Interviewer: What is the target, and where does the antibody sit?

Designer: It is an ArsR family transcriptional regulator from Euryarchaeota, possibly just one domain. The site spans several helices and neighboring loops. All structures and binding outcomes here are computed predictions, not measurements.

Interviewer: The target sequence is: MYFAIPDSAKDVLEALVEKDGISSRSIAEKINMPDRTVRYALKILKSRDLVIMKIILGDTRKRIYTVNREVLENDRKLYKSRL

The starting antibody Fv, numbered sequentially along each chain, is: VH: DVQLQESGPSLVKPSQTLSLTCSVTGDPVRFRRFSWIRKFPGNRLEYMGFVDFFGVTYYNPSLKSRISITRDTSKNQYYLDLNSVTTEDTATYYCANNQFAYWGQGTLVTVSA VL: DIVLTQSPATLSVTPGNSVSLSCRASQSVLLELHWYQQKSHESPRLLIKYASVRESGIPSRFSGSGSGTDFTLSINSVETEDFGMYFCQQGMTNPKTFGGGTKLEIK

The two are predicted to dock like this:
């Protein structure tokens, strides 16, 4: 699961662990990754429940992303036990 | 601002364990993934594996479980052990961070009787 | 494993001319393709990440293009400091793999 994601998704995940609760554009700027690559990476991370999308009140179109730390920790332990 | 430097023996005998250290200085490394890569004579590069900030490891199956990557985050050091080496393991060994934006200088390890 | 095939193996060029280096993947790597330069006795240097994004400090004469399986590194007006080896690398699947390299040399 964790090891089956591309490097772009891993880099986005690591960026969010460092600075949680930021937009896809902020991620793209932080790690110098194309916007479309960041959005693709976030789609992968959401589909694996590693990242949660939240909508900020006031501007209902502003999306931020946070790490699902419980899922990340469980996936990491499960994979390590298979090695 | 991140600097990596490999260290360890330059000569190892067949059947022994090759042990290398990657020392990291500069910016914080706790949120980074660190990899070992080697370059054989003839310019062929081989990805060996990584350890991430959670301590999770990945090893290239080509190394047939001879590889171990560990870390000591209090020392900002990352370690490579390669067991049961042969002359085919003669290469320049590099450590690199995620996205391979920062590489160490490389250390040539020769495996010879 | 995803095989990356670089061509040509050697590219001879007169400084000031422009060149293109090819990297082809055995299956799609989407945009997870990166380019490195390695000069004699030096470590690899990241030039282009995610097919087209220049790394900080890389001159604008370097550019990358492509997606999926076909990728190109372009160097406009080659300078003498550009001679050396160039490698592509895919980050789509583990194990990460590198191309066999293209040697850029003076004509």
């Amino acid at each position: 699961m964790y090891f089956a994601i591309p490097d772009s998704a891993k880099d986005v995940l690591e960026a969010l662990v460092e600075k949680d609760g930021i937009s896809s554009r902020s991620i793209a700027e932080k790690i110098n990754m194309p916007d479309r690559t960041v959005r693709y990476a976030l789609k992968i991370l959401k589909s694996r429940d590693l990242v949660i999308m939240k909508i900020i009140l006031g501007d209902t179109r502003k999306r931020i992303y946070t790490v699902n730390r419980e899922v990340l920790e469980n996936d990491r332990k499960l994979y390590k036990s298979r090695l | 601002d991140v600097q990596l430097q490999e260290s360890g023996p330059s000569l190892v005998k067949p059947s022994q364990t090759l042990s290398l250290t990657c020392s990291v200085t500069g910016d914080p490394v706790r949120f980074r993934r660190f990899s070992w890569i080697r370059k054989f004579p003839g310019n062929r590069l081989e990805y060996m594996g990584f350890v991430d900030f959670f301590g999770v490891t990945y090893y290239n199956p080509s190394l047939k479980s001879r590889i171990s990557i560990t870390r000591d985050t209090s020392k900002n050091q990352y370690y490579l052990d390669l067991n049961s080496v042969t002359t085919e393991d003669t290469a320049t060994y590099y450590c690199a961070n995620n996205q391979f934006a920062y590489w160490g200088q490389g250390t040539l390890v020769t495996v010879s009787a | 494993d995803i095989v990356l095939t670089q061509s040509p193996a050697t590219l001879s060029v007169t400084p000031g001319n422009s060149v293109s280096l090819s990297c082809r993947a055995s299956q799609s790597v989407l945009l997870e393709l990166h380019w490195y330069q390695q000069k004699s006795h030096e470590s690899p240097r990241l030039l282009i990440k995610y097919a087209s994004v220049r790394e900080s400090g890389i001159p604008s004469r370097f550019s990358g293009s492509g997606s999926g399986t076909d990728f190109t590194l372009s160097i406009n007006s080659v300078e003498t400091e550009d001679f050396g080896m160039y490698f592509c690398q895919q980050g789509m699947t583990n194990p990460k793999t590198f191309g066999g390299g293209t040697k850029l040399e003076i004509k």

What happens with heavy-chain Arg33 to Ile and Phe53 to Tyr?

Designer: Arg33 forms salt bridges with target Asp11 and Glu14 and touches Lys10, while Phe53 rests on target Val17. Computed binding goes down. Ile keeps only the Lys10 contact, and Tyr finds no steady partner. Losing the charge pairing probably matters, though neither edit is isolated.

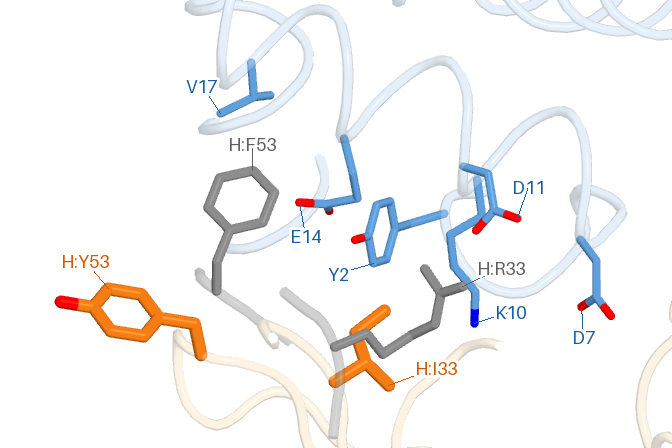
Heavy-chain Arg33 to Ile and Phe53 to Tyr near target Asp11, Glu14 and Val17, with old side chains gray, new ones orange and target residues blue. Here and below, any dashes link polar atoms that lie close in one sampled model; the description keeps to bonds found in a majority of the models.

Interviewer: And heavy-chain Phe54 to Tyr with Val56 to Asn?

Designer: Phe54 lies against target Leu72 and Arg76, and Val56 against Tyr2, Phe3 and Arg76. The pair is predicted to be deleterious. Tyr hydrogen-bonds to Arg76 but leaves Leu72, and Asn touches only target Tyr79. This patch may prefer nonpolar side chains.

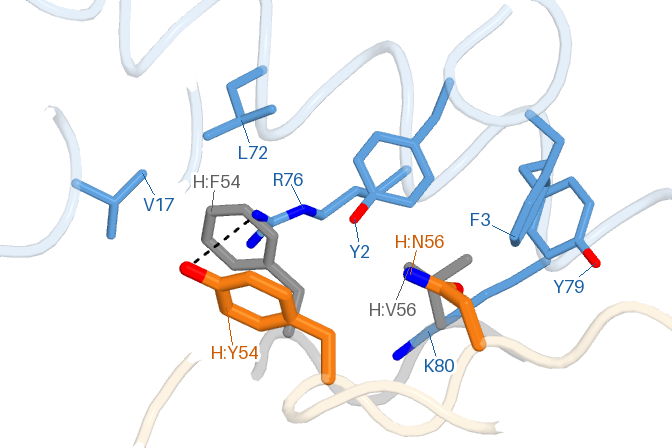
Heavy-chain Phe54 to Tyr and Val56 to Asn near target Leu72, Arg76 and Tyr79.

Interviewer: What about heavy-chain Asp52 to Asn with Val56 to Ile?

Designer: Asp52 hydrogen-bonds to target Tyr2, which Val56 also touches. Predicted affinity increases, making this the running best. Asn keeps the hydrogen bond, while Ile meets target Tyr2, Arg76 and Tyr79. A larger hydrophobic group and less negative charge near an acidic helix could both help.

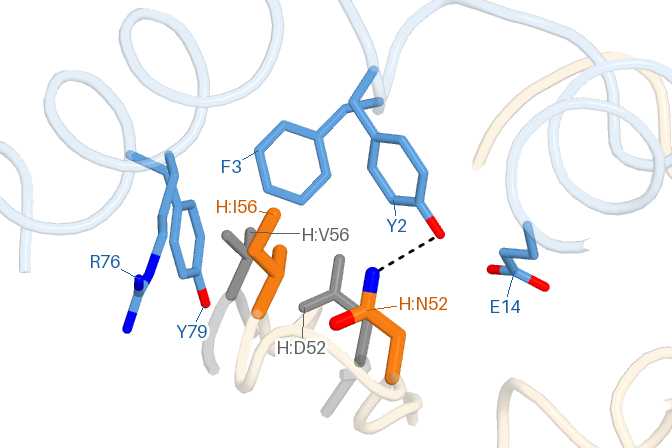
Heavy-chain Val56 to Ile and Asp52 to Asn near target Tyr2, Arg76 and Tyr79.

Interviewer: From there, heavy-chain Phe53 to His and light-chain Glu32 to Pro?

Designer: Phe53 covers target Glu14 and Val17. Glu32 touches target Pro6 and hydrogen-bonds to Ser8. Computed binding goes down sharply, and the antibody cannot be placed reliably. Proline cannot reproduce those hydrogen bonds and may distort the loop, while histidine offers a more polar surface.

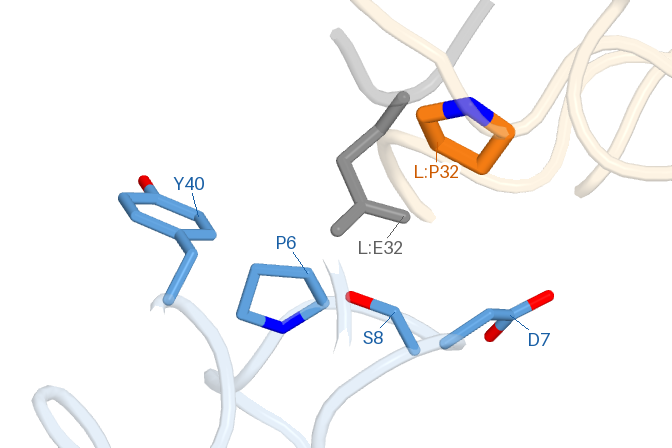
Light-chain Glu32 to Pro near target Pro6 and Ser8.

Interviewer: How do heavy-chain Val29 to Leu and light-chain Gly91 to Glu fare?

Designer: Val29 contacts target Glu18, and Gly91 makes a backbone-to-backbone hydrogen bond with target Asp7. The variant is expected to be a far weaker binder. Its position is uncertain, so contacts offer no explanation, though a long side chain might fit poorly beside Asp7.

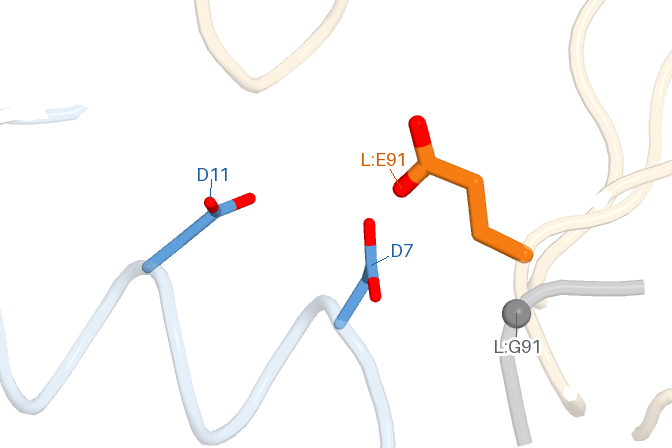
Light-chain Gly91 to Glu near target Asp7 and Asp11.

Interviewer: Take heavy-chain Arg32 to His and Arg33 to Pro, plus light-chain Tyr50 to Thr and Gly91 to Arg.

Designer: The arginines pair with target Glu18, Asp11 and Glu14. Tyr50 lies across target Ser8, Met33 and Pro34, and Gly91 holds Asp7. These edits are predicted to destabilize the complex severely, leaving no dependable arrangement. Too much changes to blame one edit.

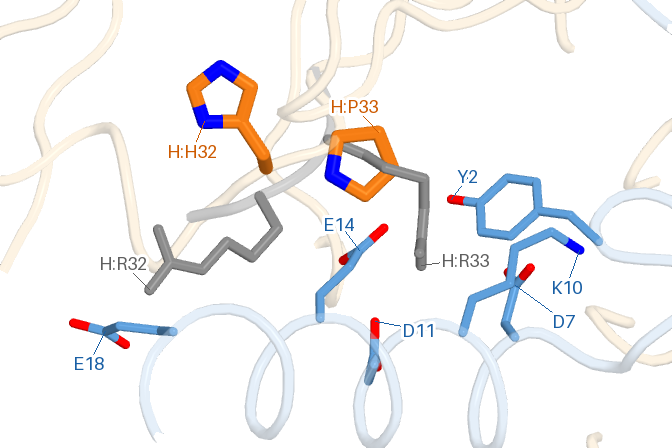
Heavy-chain Arg33 to Pro and Arg32 to His, overlaid on the earlier design's pose, near target Asp11, Glu14 and Glu18.

Interviewer: And heavy-chain Arg33 to Asn with Thr57 to Ser?

Designer: Arg33 bridges target Asp11 and Glu14, and Thr57 hydrogen-bonds to target Tyr79 through both backbone and side chain. Predicted affinity decreases greatly. Asn bonds to target Tyr2 instead, and Ser keeps only the backbone bond. The missing salt bridges are the likelier cause.

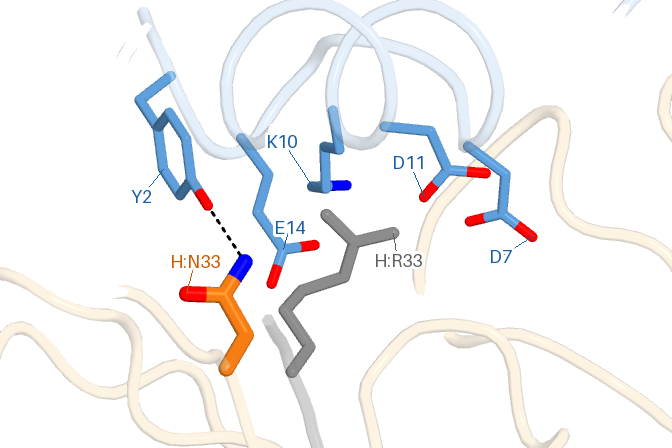
Heavy-chain Arg33 to Asn near target Tyr2, Asp11 and Glu14.

Interviewer: What of heavy-chain Gln99 to Phe and light-chain Tyr50 to Asn?

Designer: Gln99 grazes target Asp11 and Ile31, while Tyr50 covers Ser8, Met33 and Pro34. The combination is predicted to be strongly deleterious. Phe settles against Asp11 and Ile31, but Asn only brushes target Met33 and Thr37. The added ring apparently cannot make up for the lost one.

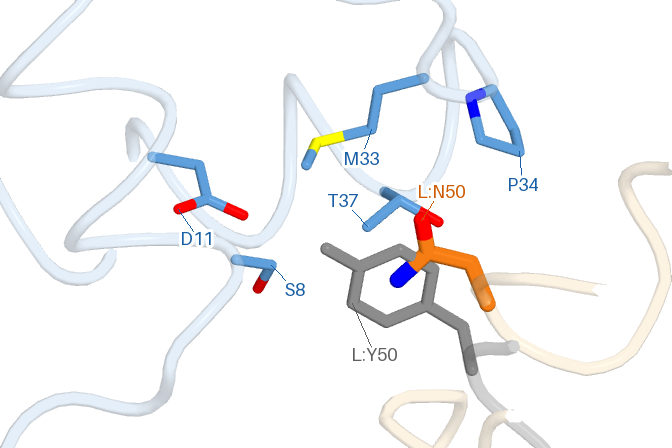
Light-chain Tyr50 to Asn near target Met33, Pro34 and Thr37.

Interviewer: Consider heavy-chain Phe50 to Gly with light-chain Leu30 to Ile, Val53 to Pro and Gly91 to Glu.

Designer: Phe50 touches target Tyr2 and Lys10, and the light-chain residues meet target Tyr40, Pro34 and Asp7, respectively. Computed binding goes down steeply, with no trustworthy placement. Removing a ring, constraining a loop or crowding Asp7 could each contribute.

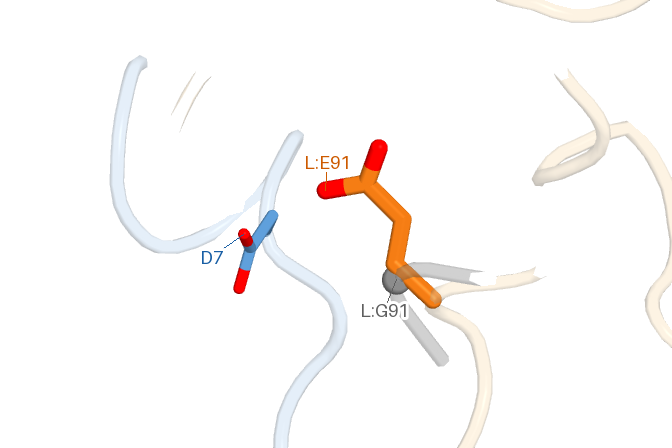
Light-chain Gly91 to Glu beside target Asp7.

Interviewer: How about heavy-chain Arg32 to Lys and Arg33 to Tyr?

Designer: Arg32 pairs with target Glu18, and Arg33 with Asp11 and Glu14. This variant is expected to be a weaker binder. Both new residues touch Glu14, and Tyr hydrogen-bonds to it through the backbone and also to target Tyr2. Those contacts seem a poor substitute for salt bridges.

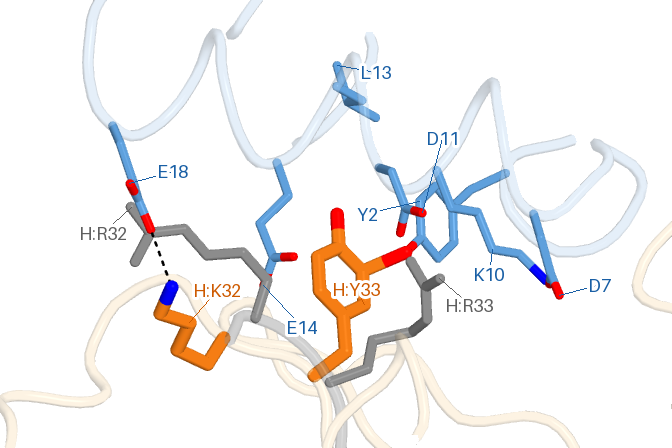
Heavy-chain Arg33 to Tyr and Arg32 to Lys near target Asp11, Glu14 and Glu18.

Interviewer: And light-chain Tyr50 to Leu with Gly91 to Asp?

Designer: Tyr50 spans target Ser8, Met33 and Pro34, and Gly91 bonds to the backbone of target Asp7. Predicted affinity decreases substantially. Leu reaches only Met33. Asp keeps the backbone bond but puts negative charge beside Asp7. Either lost coverage or repulsion could be responsible.

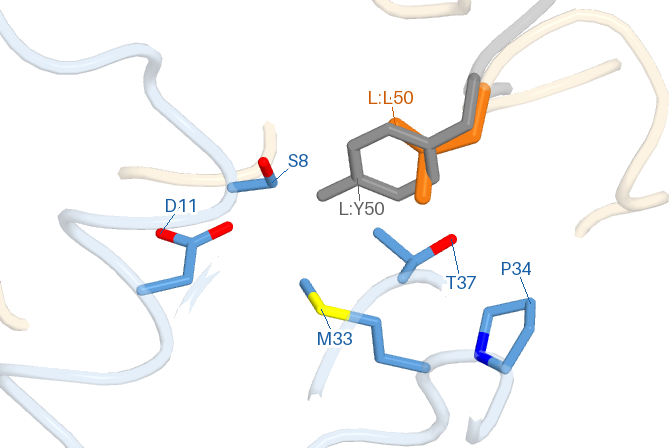
Light-chain Tyr50 to Leu near target Ser8, Met33 and Pro34.

Interviewer: What if light-chain Gly91 to Asp comes with heavy-chain Phe54 to Leu?

Designer: Gly91 holds target Asp7, and Phe54 rests on Leu72 and Arg76. This pair is predicted to be neutral, so the running best stays. Leu shifts to target Val17, and Asp again sits by Asp7, which gains a salt bridge from heavy-chain Arg33. Since Asp is tolerated here, losing light-chain Tyr50 looks the likelier problem in the previous variant.

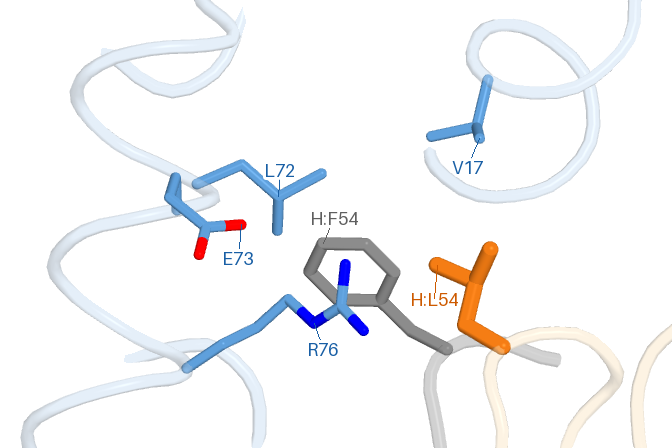
Heavy-chain Phe54 to Leu near target Val17, Leu72 and Arg76.

Interviewer: Then heavy-chain Arg33 to Tyr with light-chain Tyr50 to Ser?

Designer: Arg33 engages target Asp11 and Glu14, while Tyr50 covers Ser8, Met33 and Pro34. The edits are predicted to destabilize the complex greatly, and no reliable binding mode emerges. Each chain plausibly loses an anchor.

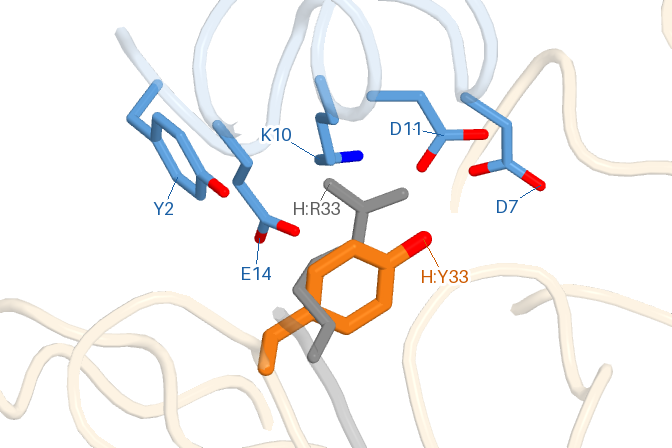
Heavy-chain Arg33 to Tyr near target Asp11 and Glu14.

Interviewer: What do light-chain Ser52 to Ala and Lys96 to Gln do?

Designer: Ser52 has no lasting target contact, and Lys96 forms a salt bridge with target Asp7. Computed binding is essentially unchanged, and neither edit is kept. Ala stays clear of the target, while Gln hydrogen-bonds to Asp7, suggesting that a neutral donor suffices there.

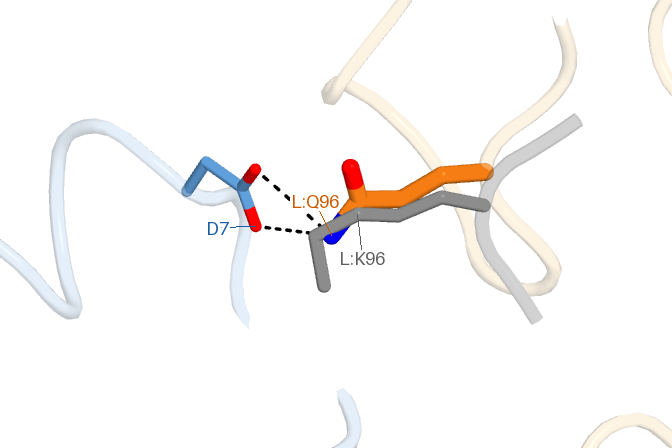
Light-chain Lys96 to Gln beside target Asp7.

Interviewer: And heavy-chain Phe31 to Leu, with light-chain Leu31 to Asn, Glu32 to His and Asn94 to Asp?

Designer: Phe31 has no steady partner. Leu31 skims target Arg36, Glu32 touches Pro6 and bonds to Ser8, and Asn94 brushes Phe3 and Lys10. The set is predicted to be beneficial and becomes the running best. The heavy-chain Leu grazes target Val17 and Glu18. In the light chain, Asn hydrogen-bonds to target Thr37, His bonds to Ser8 and leans on Tyr40, and Asp pairs with Lys10 despite nearby Asp7. Better polar matching may explain the gain, but no edit earns individual credit.

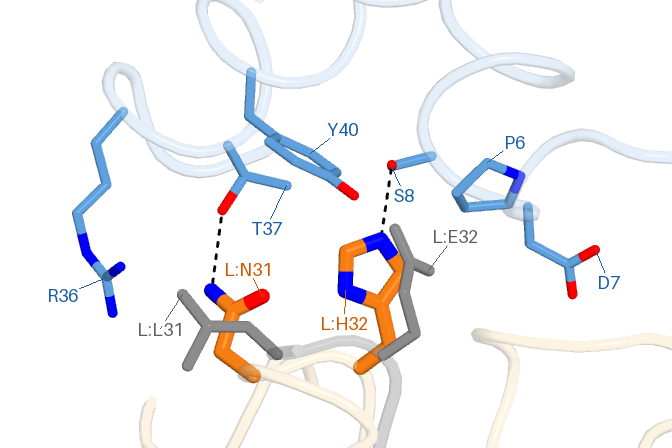
Light-chain Glu32 to His and Leu31 to Asn near target Ser8, Thr37 and Tyr40.

Interviewer: On that design, heavy-chain Arg33 to Lys, Phe54 to Met and Gln99 to Glu, plus light-chain Leu30 to Asp?

Designer: Arg33 bridges target Asp11 and Glu14 and contacts Tyr2 and Lys10. Phe54 meets target Leu72 and Arg76, Gln99 bonds to the Ile31 backbone, and Leu30 touches Tyr40. Predicted affinity decreases. Lys keeps only the salt bridges, Met moves to target Val17, Glu sits near the like-charged Asp11, and Asp hydrogen-bonds to Tyr40. Repulsion and reduced packing are both plausible causes.

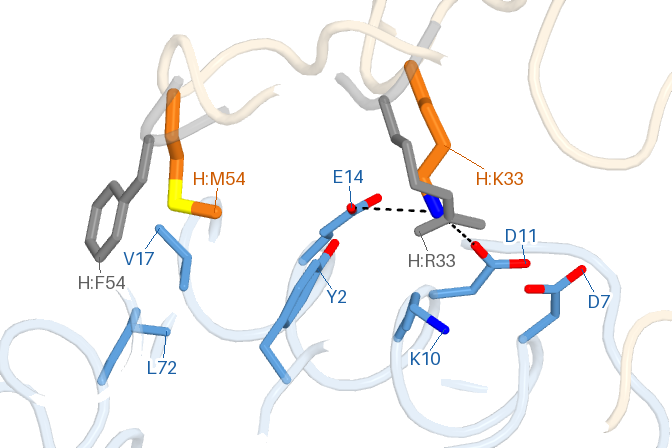
Heavy-chain Arg33 to Lys and Phe54 to Met near target Asp11, Glu14, Val17 and Leu72.

Interviewer: What about heavy-chain Phe54 to Leu with Thr57 to Ala?

Designer: Phe54 contacts target Leu72 and Arg76, and Thr57 hydrogen-bonds to Tyr79. The pair is predicted to stabilize the complex, giving a new running best. Leu keeps both partners, Ala retains the backbone bond, and heavy-chain Arg33 gains a salt bridge with target Asp7. Smaller side chains may let the loops settle better, although Leu's earlier pairing brought no gain.

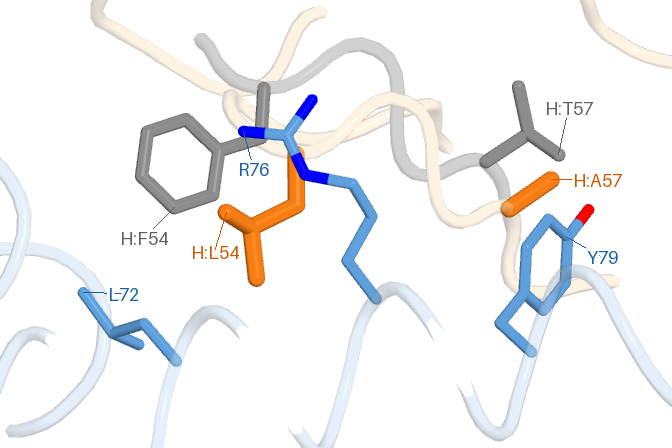
Heavy-chain Phe54 to Leu and Thr57 to Ala near target Leu72, Arg76 and Tyr79.

Interviewer: And heavy-chain Ala57 to Arg with light-chain Gly91 to Val?

Designer: Both make backbone hydrogen bonds, Ala57 to target Tyr79 and Gly91 to Asp7. The variant is predicted to be neutral and is not carried forward. Each replacement keeps its bond and adds packing against the same partner, perhaps offset by heavy-chain Arg33 losing its Asp7 salt bridge.

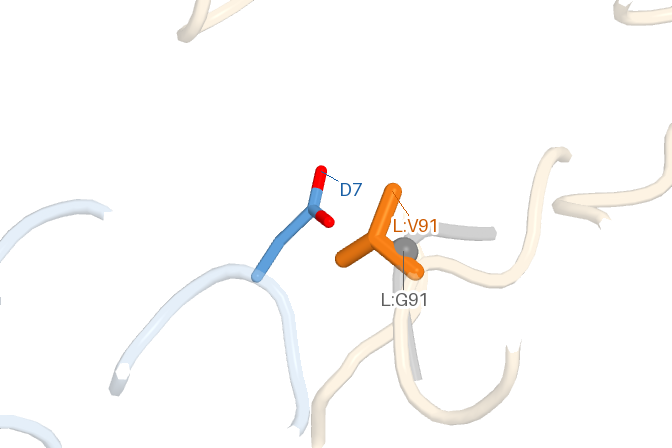
Light-chain Gly91 to Val beside target Asp7.

Interviewer: Which design is best overall?

Designer: The one combining heavy-chain Phe31 to Leu, Asp52 to Asn, Phe54 to Leu, Val56 to Ile and Thr57 to Ala with light-chain Leu31 to Asn, Glu32 to His and Asn94 to Asp. It is expected to be a far stronger binder than the start, with a confidently modelled interface.

Its sequence is: VH: DVQLQESGPSLVKPSQTLSLTCSVTGDPVRLRRFSWIRKFPGNRLEYMGFVNFLGIAYYNPSLKSRISITRDTSKNQYYLDLNSVTTEDTATYYCANNQFAYWGQGTLVTVSA VL: DIVLTQSPATLSVTPGNSVSLSCRASQSVLNHLHWYQQKSHESPRLLIKYASVRESGIPSRFSGSGSGTDFTLSINSVETEDFGMYFCQQGMTDPKTFGGGTKLEIK

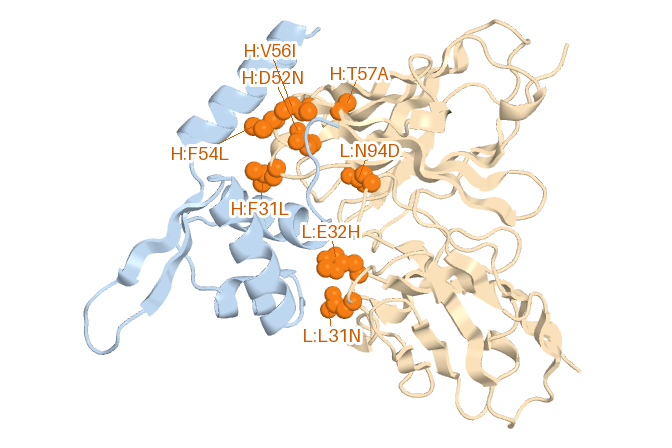
The whole final complex, with the target pale blue, the binder pale orange and side chains that differ from the start as orange spheres.

Interviewer: So what does this target want from a binder?

Designer: The predictions favor arginine at heavy-chain 33, facing target Asp7, Asp11 and Glu14, with another at 32 for Glu18. They favor hydrophobic side chains at heavy-chain 53, 54 and 56, covering target Leu13, Val17, Leu72 and Tyr79. On the light chain, they favor Tyr50 across target Met33 and Pro34, hydrogen-bonding residues at 31 and 32 for Thr37 and Ser8, and an acid at 94 for Lys10.

Heavy-chain 57 and light-chain 91 bond through their backbones and allow some variety, though every variant with Glu or Arg at 91 fares badly. The predictions also argue against replacing heavy-chain Arg33, shrinking light-chain Tyr50, making the hydrophobic positions polar or putting proline in contact loops. Because the edits come in groups, each preference remains an inference.